A helical surface that mixes hydrophobic side chains with lysines and glutamates poses a chemical problem: a binder must cover the nonpolar patches without stripping water from charges that it cannot pair. The target here, the small subunit of exodeoxyribonuclease 7 from Pseudomonadota, presents such a surface.

Target sequence: MSADVKAMSFEDALRELEQVVGKLERGEVPLDDSIALYERGAKLKKRCEAKLKEAEEKVAKLTLDGDGQPTGTEPLDG

Starting antibody Fv: VH: QVQLVESGGGVVQPGRSLRLSCAASGFRFKYYDMHWVRQAPGKGLEWVAVIFVLVNFTYYADSVKGRFTISRDNSKNTLYLQMNSLRAEDTAVYYCARIQEVPDDVDLSLGIWGQGTMVTVSS VL: DIQMTQSPSTLSASVGDRVTITCRASQSISTYLAWYQQKPGKAPKLLIYKASNLQSGVPLRFSGSGSGTEFTLTISSLQPDDFATYYCQQARFLPTFGQGTKVEIK

Computed backbone of the complex, before any changes:
């Protein structure tokens, strides 16, 4: 994962990811540029996933710490 | 156990439509990009389409652009392929596939495959 | 698209032979290459990802190597279960597959 992506907030990474995939879907870039965009998008997506999993783990931990009983964890899908 | 099961294949005339489904179980479907890959009888593998998690991104092979639509319903753990304006060259076994989980990398290998559903387009 | 070319198209071998299959990419794919095994009437099965990483449950006689544009799959001592068709796939960009290598019993 590139060093600049590792430092991005979830919101910045998601915003850039949406821009990258928009360019790819329009199909208006040459092959070499499309490969570079796809690689950038994949890194941004991994960053977003990492931040979401981190947040899910914090929510699950707080739910269990309450009474030591599972009360359920809500999905963090969005 | 991790499993993908395709359904919805059949025999149809050219110009007609079919919708394929892929039911996922044994893993958290909402966390994985999903693909469709097809294989014409006696031929090799041909990638068809991808759908990402997190963002509204879908992408298609040139051979199916404008005719096929990939979609997903994470609440039902189901992947779909809507195939419109079918042609004889779309005749193939259609597989759904999940990306391989590779730590700290963005590898696009396909780690889990269904057994496929046959689509035959003939006059 | 990144084109993938496999060689040979067909390979005849005996149990116990060392088998090598080559895959060449039209441009660099770094180490983003996968190998699949497919038996008649069955779905492909991932053997190797990222050029050299053995997928869980795959016998140790399978190995992969290469980077850039040239990659190999090696079966160190062919077993009866290994007669199948093998595909490479570049995994750097939107997937493309080699045309396959059929390994037949001699």
């Amino acid at each position: 994962m590139s060093a600049d992506v590792k430092a991005m907030s979830f919101e910045d990474a998601l915003r850039e990811l949406e821009q990258v995939v928009g360019k790819l879907e329009r199909g208006e870039v040459p092959l070499d540029d499309s490969i570079a965009l796809y690689e950038r998008g994949a890194k941004l997506k991994k960053r977003c996933e990492a931040k979401l999993k981190e947040a899910e783990e914090k929510v699950a931990k707080l739910t269990l710490d309450g009474d030591g009983q599972p009360t359920g964890t809500e999905p963090l899908d969005g | 156990q991790v499993q993908l099961v395709e359904s919805g294949g059949g025999v149809v005339q050219p110009g007609r439509s079919l919708r394929l489904s892929c039911a996922a179980s044994g893993f958290r479907f909402k966390y994985y990009d999903m693909h469709w890959v097809r294989q014409a009888p006696g031929k090799g593998l041909e990638w068809v389409a991808v759908i990402f998690v997190l963002v509204n991104f879908t992408y298609y092979a040139d051979s199916v652009k404008g005719r096929f639509t990939i979609s997903r319903d994470n609440s039902k753990n189901t992947l779909y392929l809507q195939m419109n304006s079918l042609r004889a060259e779309d005749t193939a076994v259609y597989y759904c596939a999940r990306i391989q989980e590779v730590p700290d990398d963005v590898d696009l290998s396909l780690g889990i495959w269904g057994q496929g559903t046959m689509v035959t387009v003939s006059s | 698209d990144i084109q993938m070319t496999q060689s040979p198209s067909t390979l005849s071998a005996s149990v116990g032979d060392r088998v090598t299959i080559t895959c060449r990419a039209s441009q660099s794919i770094s180490t983003y290459l996968a190998w699949y095994q497919q038996k008649p009437g069955k779905a492909p099965k991932l053997l190797i990802y990222k050029a050299s990483n053995l997928q869980s449950g795959v016998p140790l006689r399978f190995s992969g190597s290469g980077s850039g544009t040239e990659f190999t799959l090696t079966i160190s001592s062919l077993q009866p279960d290994d007669f199948a068709t093998y595909y490479c796939q570049q995994a750097r960009f939107l997937p493309t597959f080699g045309q396959g290598t059929k390994v037949e019993i001699k």

All structures and binding effects here are computed estimates, which only experiments could confirm. Residues are numbered sequentially along each chain, without an antibody numbering scheme.

At the start, CDR-H2 lies against target Leu17, Val21 and their neighbours, while CDR-H1 meets target Lys45 and Glu56. CDR-H3 and CDR-L3 converge on target Tyr38. Each step edits the working design, meaning the best so far, and is compared with it.

## Step 1: heavy-chain F52W

Heavy-chain Phe52, in CDR-H2, rests against target Val21, Tyr38 and Lys45. Of the two, the starting design and the F52W variant, the better predicted binder is the variant, which becomes the working design.

Tryptophan keeps those partners and adds target Gly41. Nearby, heavy-chain Leu54 gains target Leu14 and Lys45, and heavy-chain Phe57 gains target Tyr38. Glycine leaves a hollow on a helix face, which the larger ring probably fills better.

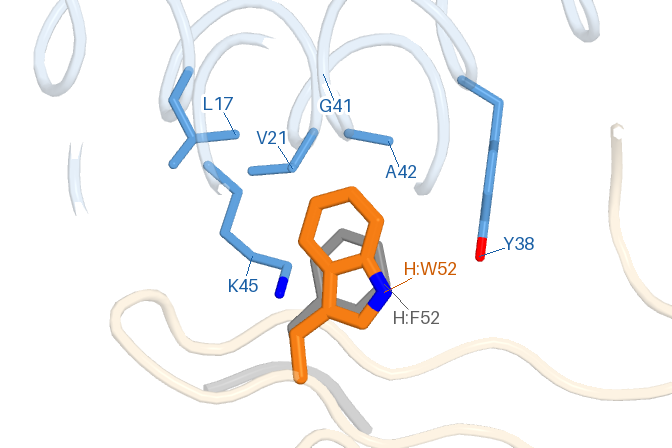
Heavy-chain F52W near target Val21, Tyr38, Gly41 and Lys45, with the old side chain gray, the new one orange and target residues blue. Only one of the repeated predictions is pictured each time, with dashes for its possible hydrogen bonds; the text goes by what most predictions agree on, which may be fewer bonds.

## Step 2: heavy-chain W52M

Methionine replaces heavy-chain Trp52, which covers target Val21, Tyr38, Gly41 and Lys45. The variant is predicted to associate far less readily than the working design, so tryptophan stays.

No reliable bound arrangement emerges. Methionine is hydrophobic too, but a thin, flexible chain presumably cannot stand in for a broad, rigid ring.

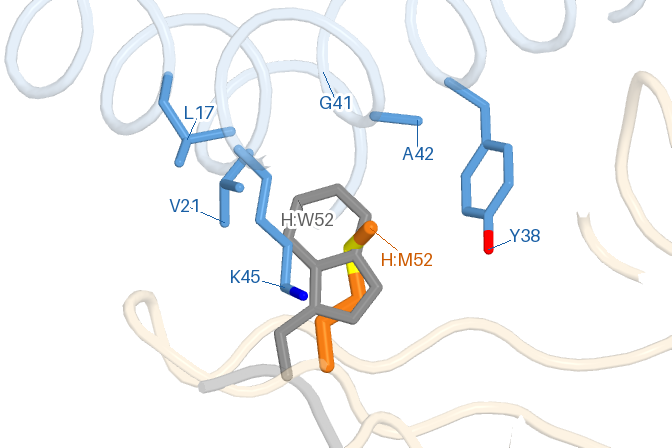
Heavy-chain W52M near target Val21, Tyr38, Gly41 and Lys45.

## Step 3: heavy-chain V53L + light-chain R92K

Heavy-chain Val53, in CDR-H2, touches target Glu49. Light-chain Arg92, in CDR-L3, lies along target Ile35 and forms a salt bridge with target Glu39. For V53L + R92K, the predicted binding verdict is unfavorable, and neither edit is kept.

Leucine still meets target Glu49, but lysine only grazes target Glu39, and heavy-chain Leu54 loses target Leu14. Either the lost ion pair or a shift in CDR-H2 could be responsible, and this step cannot separate them.

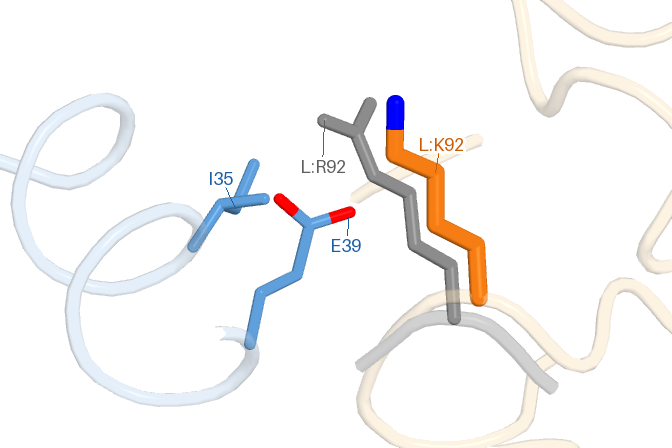
Light-chain R92K near target Ile35 and Glu39.

## Step 4: heavy-chain D33Y + V53I

Heavy-chain Asp33, in CDR-H1, forms a salt bridge with target Lys45 but also sits near the like charge of target Glu49, which heavy-chain Val53 touches. With D33Y + V53I, predicted binding suffers greatly, and the pair is dropped.

The complex cannot be modelled with confidence. Losing the charge partner of target Lys45 is a plausible cause, though the isoleucine may contribute.

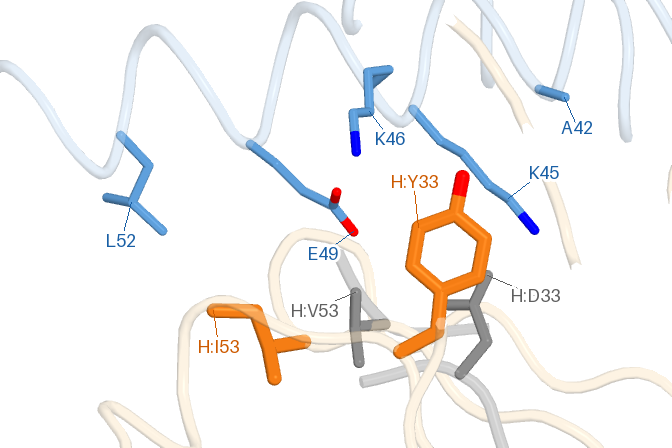
Heavy-chain D33Y + V53I near target Ala42, Lys45, Lys46, Glu49 and Leu52.

## Step 5: heavy-chain Y31F

Heavy-chain Tyr31, in CDR-H1, leans on target Glu56 and hydrogen-bonds to it. Between the working design and the Y31F variant, neither is clearly the better predicted binder, so tyrosine remains.

Lacking the hydroxyl, the ring only brushes target Glu49, Glu56 and Asp77, while heavy-chain Lys30 gains a salt bridge to that aspartate. The hydrogen bond may be worth little, or the new pair may offset its loss.

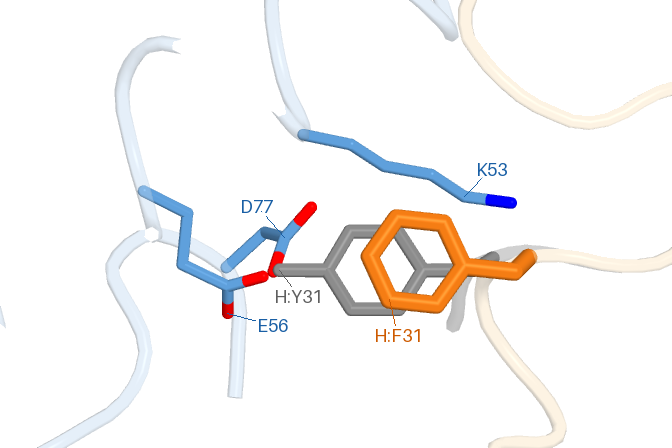
Heavy-chain Y31F near target Lys53, Glu56 and Asp77.

## Step 6: light-chain R92K

Light-chain Arg92, which contacts target Ile35 and pairs with target Glu39, now changes alone. The R92K variant is expected to associate about as readily as the working design and is not adopted.

Lysine keeps the contact with target Ile35 but loses the salt bridge, and heavy-chain Tyr31 stops leaning on target Glu56. This bridge therefore seems dispensable, which points to V53L, alone or in combination, as the liability in step 3.

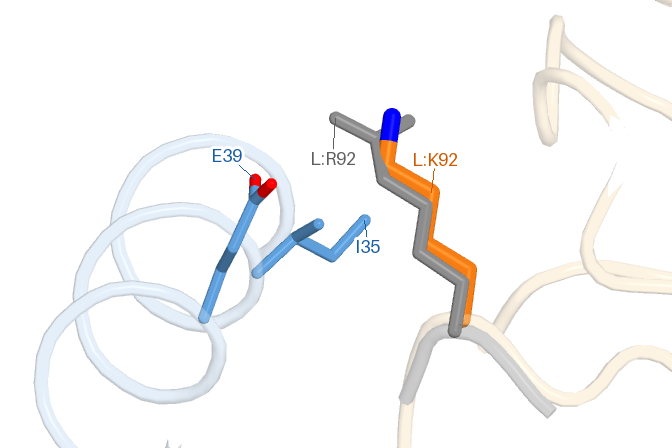
Light-chain R92K beside target Ile35 and Glu39.

## Step 7: heavy-chain D105G

Heavy-chain Asp105, in CDR-H3, makes a backbone hydrogen bond to target Lys46. For D105G, the computed binding verdict is neutral, and the working design stands.

Glycine makes only glancing contact with target Ala42 and Lys46, and heavy-chain Val106 loses its contact with that alanine. These interactions apparently contribute little overall.

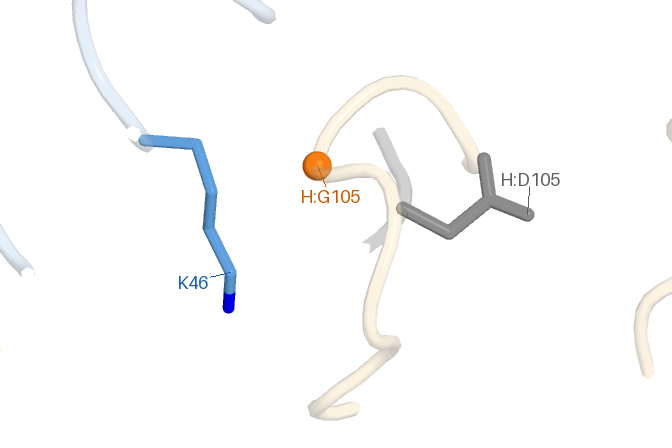
Heavy-chain D105G near target Lys46.

## Step 8: heavy-chain W52Y

Tyrosine takes the place of heavy-chain Trp52, whose ring spans target Val21, Tyr38, Gly41 and Lys45. With W52Y, modelled binding suffers, and tryptophan is retained.

Tyrosine holds target Val21 and Lys45 but loses the others. Among the surrounding shifts, heavy-chain Leu54 loses target Leu14 and Lys45, while heavy-chain Val55 gains target Glu18. Phenylalanine, tyrosine and methionine all fall short here, suggesting that the site rewards a large aromatic face.

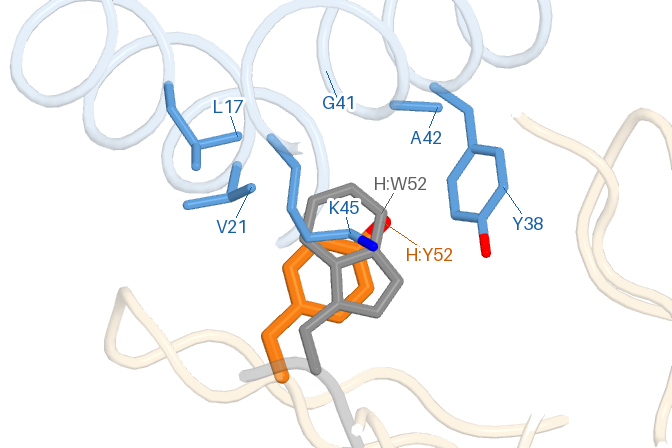
Heavy-chain W52Y near target Val21, Tyr38, Gly41 and Lys45.

## Step 9: heavy-chain L108F

Heavy-chain Leu108, in CDR-H3, sits against target Tyr38. Of the working design and the L108F variant, the better predicted binder is the variant, and the edit is carried forward.

Phenylalanine keeps target Tyr38 and reaches target Ala42, one helical turn along, while heavy-chain Val53 gains contact with target Lys45. As in step 1, a larger side chain probably uses the room above a small target residue.

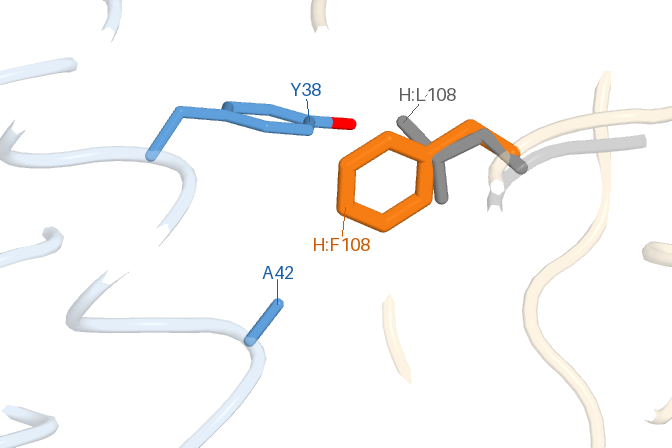
Heavy-chain L108F near target Tyr38 and Ala42.

## Step 10: heavy-chain Y31S

Serine replaces heavy-chain Tyr31, which still hydrogen-bonds to target Glu56. The variant is predicted to associate about as readily as the working design, which stays unchanged.

Serine makes no lasting contact with the target. Together with Y31F, this suggests that neither the ring nor its hydrogen bond is essential.

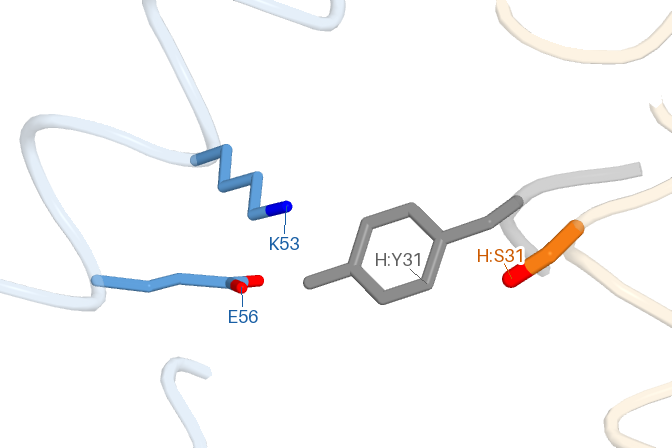
Heavy-chain Y31S near target Lys53 and Glu56.

## Step 11: heavy-chain F57N

Heavy-chain Phe57, in CDR-H2, lies across target Val21, Leu24, Glu25 and Tyr38. For F57N, the predicted binding verdict is strongly unfavorable, and the edit is discarded.

The modelled placement is too uncertain to assign contacts. A small polar amide would likely be a poor cover for this largely nonpolar patch.

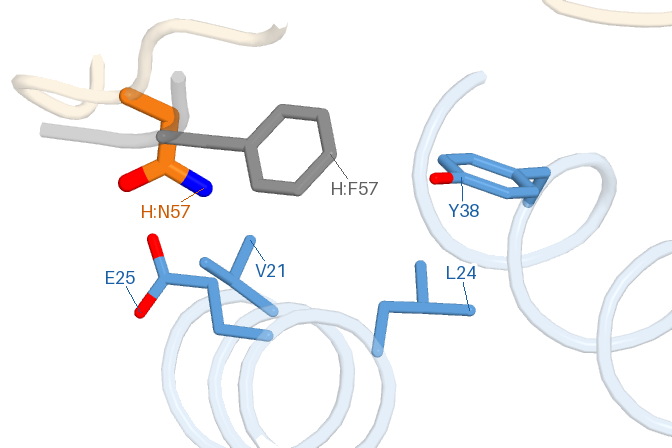
Heavy-chain F57N near target Val21, Leu24, Glu25 and Tyr38.

## Step 12: heavy-chain D33Y

Heavy-chain Asp33, the salt-bridge partner of target Lys45, now changes alone. With D33Y, computed binding suffers severely, so aspartate stays.

No dependable complex results. This edit is enough to produce a setback like that of step 4, although lost charge and added bulk both remain possible causes.

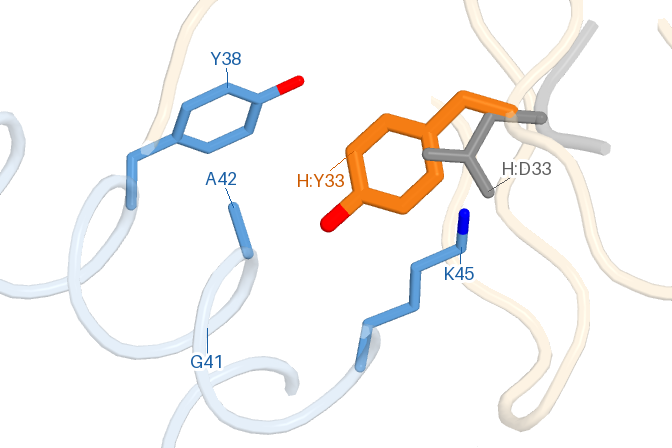
Heavy-chain D33Y near target Tyr38, Gly41, Ala42 and Lys45.

## Step 13: heavy-chain V53F + light-chain Y32R

Heavy-chain Val53 now touches target Lys45, while light-chain Tyr32, in CDR-L1, has no consistent target partner. Of the working design and the V53F + Y32R variant, the better predicted binder is the variant, and both edits are kept.

Phenylalanine spans target Lys45 and Glu49, and arginine forms a salt bridge with target Glu39. Heavy-chain Tyr31 gains target Glu49 and Leu52, while heavy-chain Leu54 loses target Lys45. Broader packing and the new ion pair may both help, but neither edit is tested alone.

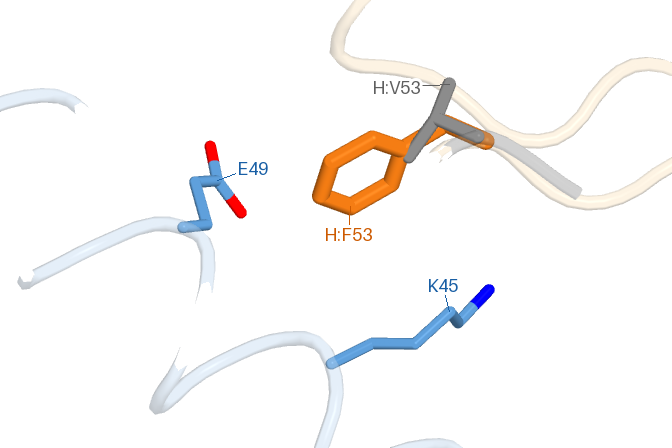
Heavy-chain V53F near target Lys45 and Glu49.

## Step 14: heavy-chain L54Y

Heavy-chain Leu54, in CDR-H2, nestles against target Leu14 and Cys48. The L54Y variant is expected to associate far less readily than the working design, so leucine remains.

Tyrosine keeps target Cys48 and reaches target Phe10 and Leu52, but gives up target Leu14. These contacts alone do not explain so large a loss. The rigid ring or its hydroxyl may fit poorly among these nonpolar residues.

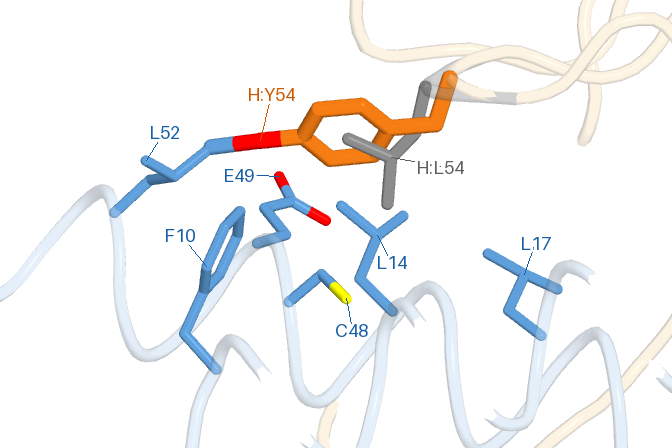
Heavy-chain L54Y near target Phe10, Leu14, Cys48 and Leu52.

## Step 15: heavy-chain D33S

Small, neutral serine replaces heavy-chain Asp33, which pairs with target Lys45. For D33S, the modelled binding verdict is strongly unfavorable, and aspartate is retained.

Serine scarcely reaches the lysine. Since small and large neutral replacements both fare badly, the missing carboxylate is a likelier explanation than crowding alone.

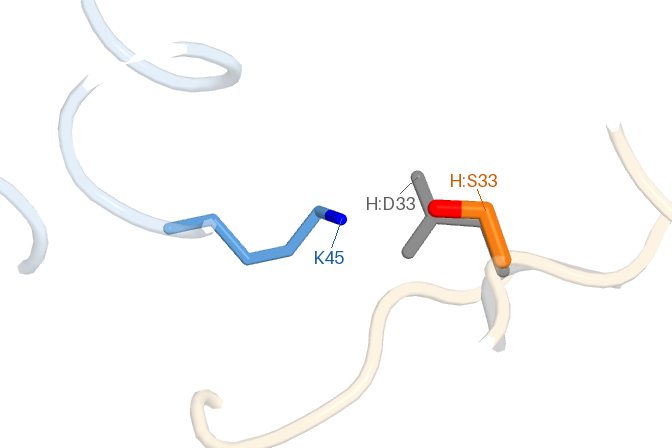
Heavy-chain D33S near target Lys45.

## The resulting design

The best design overall carries heavy-chain F52W + V53F + L108F and light-chain Y32R. It is predicted to bind far better than the start, and its interface is modelled with confidence.

Final sequence: VH: QVQLVESGGGVVQPGRSLRLSCAASGFRFKYYDMHWVRQAPGKGLEWVAVIWFLVNFTYYADSVKGRFTISRDNSKNTLYLQMNSLRAEDTAVYYCARIQEVPDDVDFSLGIWGQGTMVTVSS VL: DIQMTQSPSTLSASVGDRVTITCRASQSISTRLAWYQQKPGKAPKLLIYKASNLQSGVPLRFSGSGSGTEFTLTISSLQPDDFATYYCQQARFLPTFGQGTKVEIK

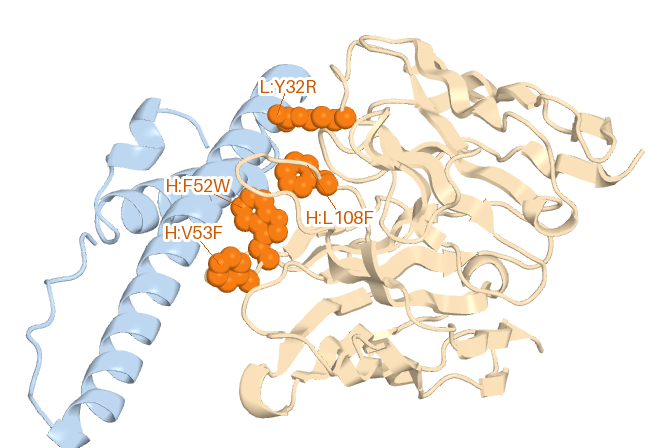
The whole final complex, with the target pale blue, the binder pale orange and side chains that differ from the start as orange spheres.

## What this target wants

The predictions favor broad aromatic cover over target Val21, Tyr38, Gly41 and Ala42, supplied by heavy-chain Trp52, Phe57 and Phe108, with light-chain Phe93 and Leu94, both left untested, also touching target Tyr38. They favor aliphatic heavy-chain Leu54 against target Leu14 and Cys48, and the carboxylate of heavy-chain Asp33 opposite target Lys45. Heavy-chain Phe53 and light-chain Arg32, the latter facing target Glu39, are supported only as a pair.

Heavy-chain positions 31 and 105 and light-chain position 92 tolerate the single edits tried, so a visible polar contact need not be an important one. The predictions argue against shrinking heavy-chain Trp52, making heavy-chain Phe57 small and polar, putting tyrosine at heavy-chain position 54, or removing the charge of heavy-chain Asp33.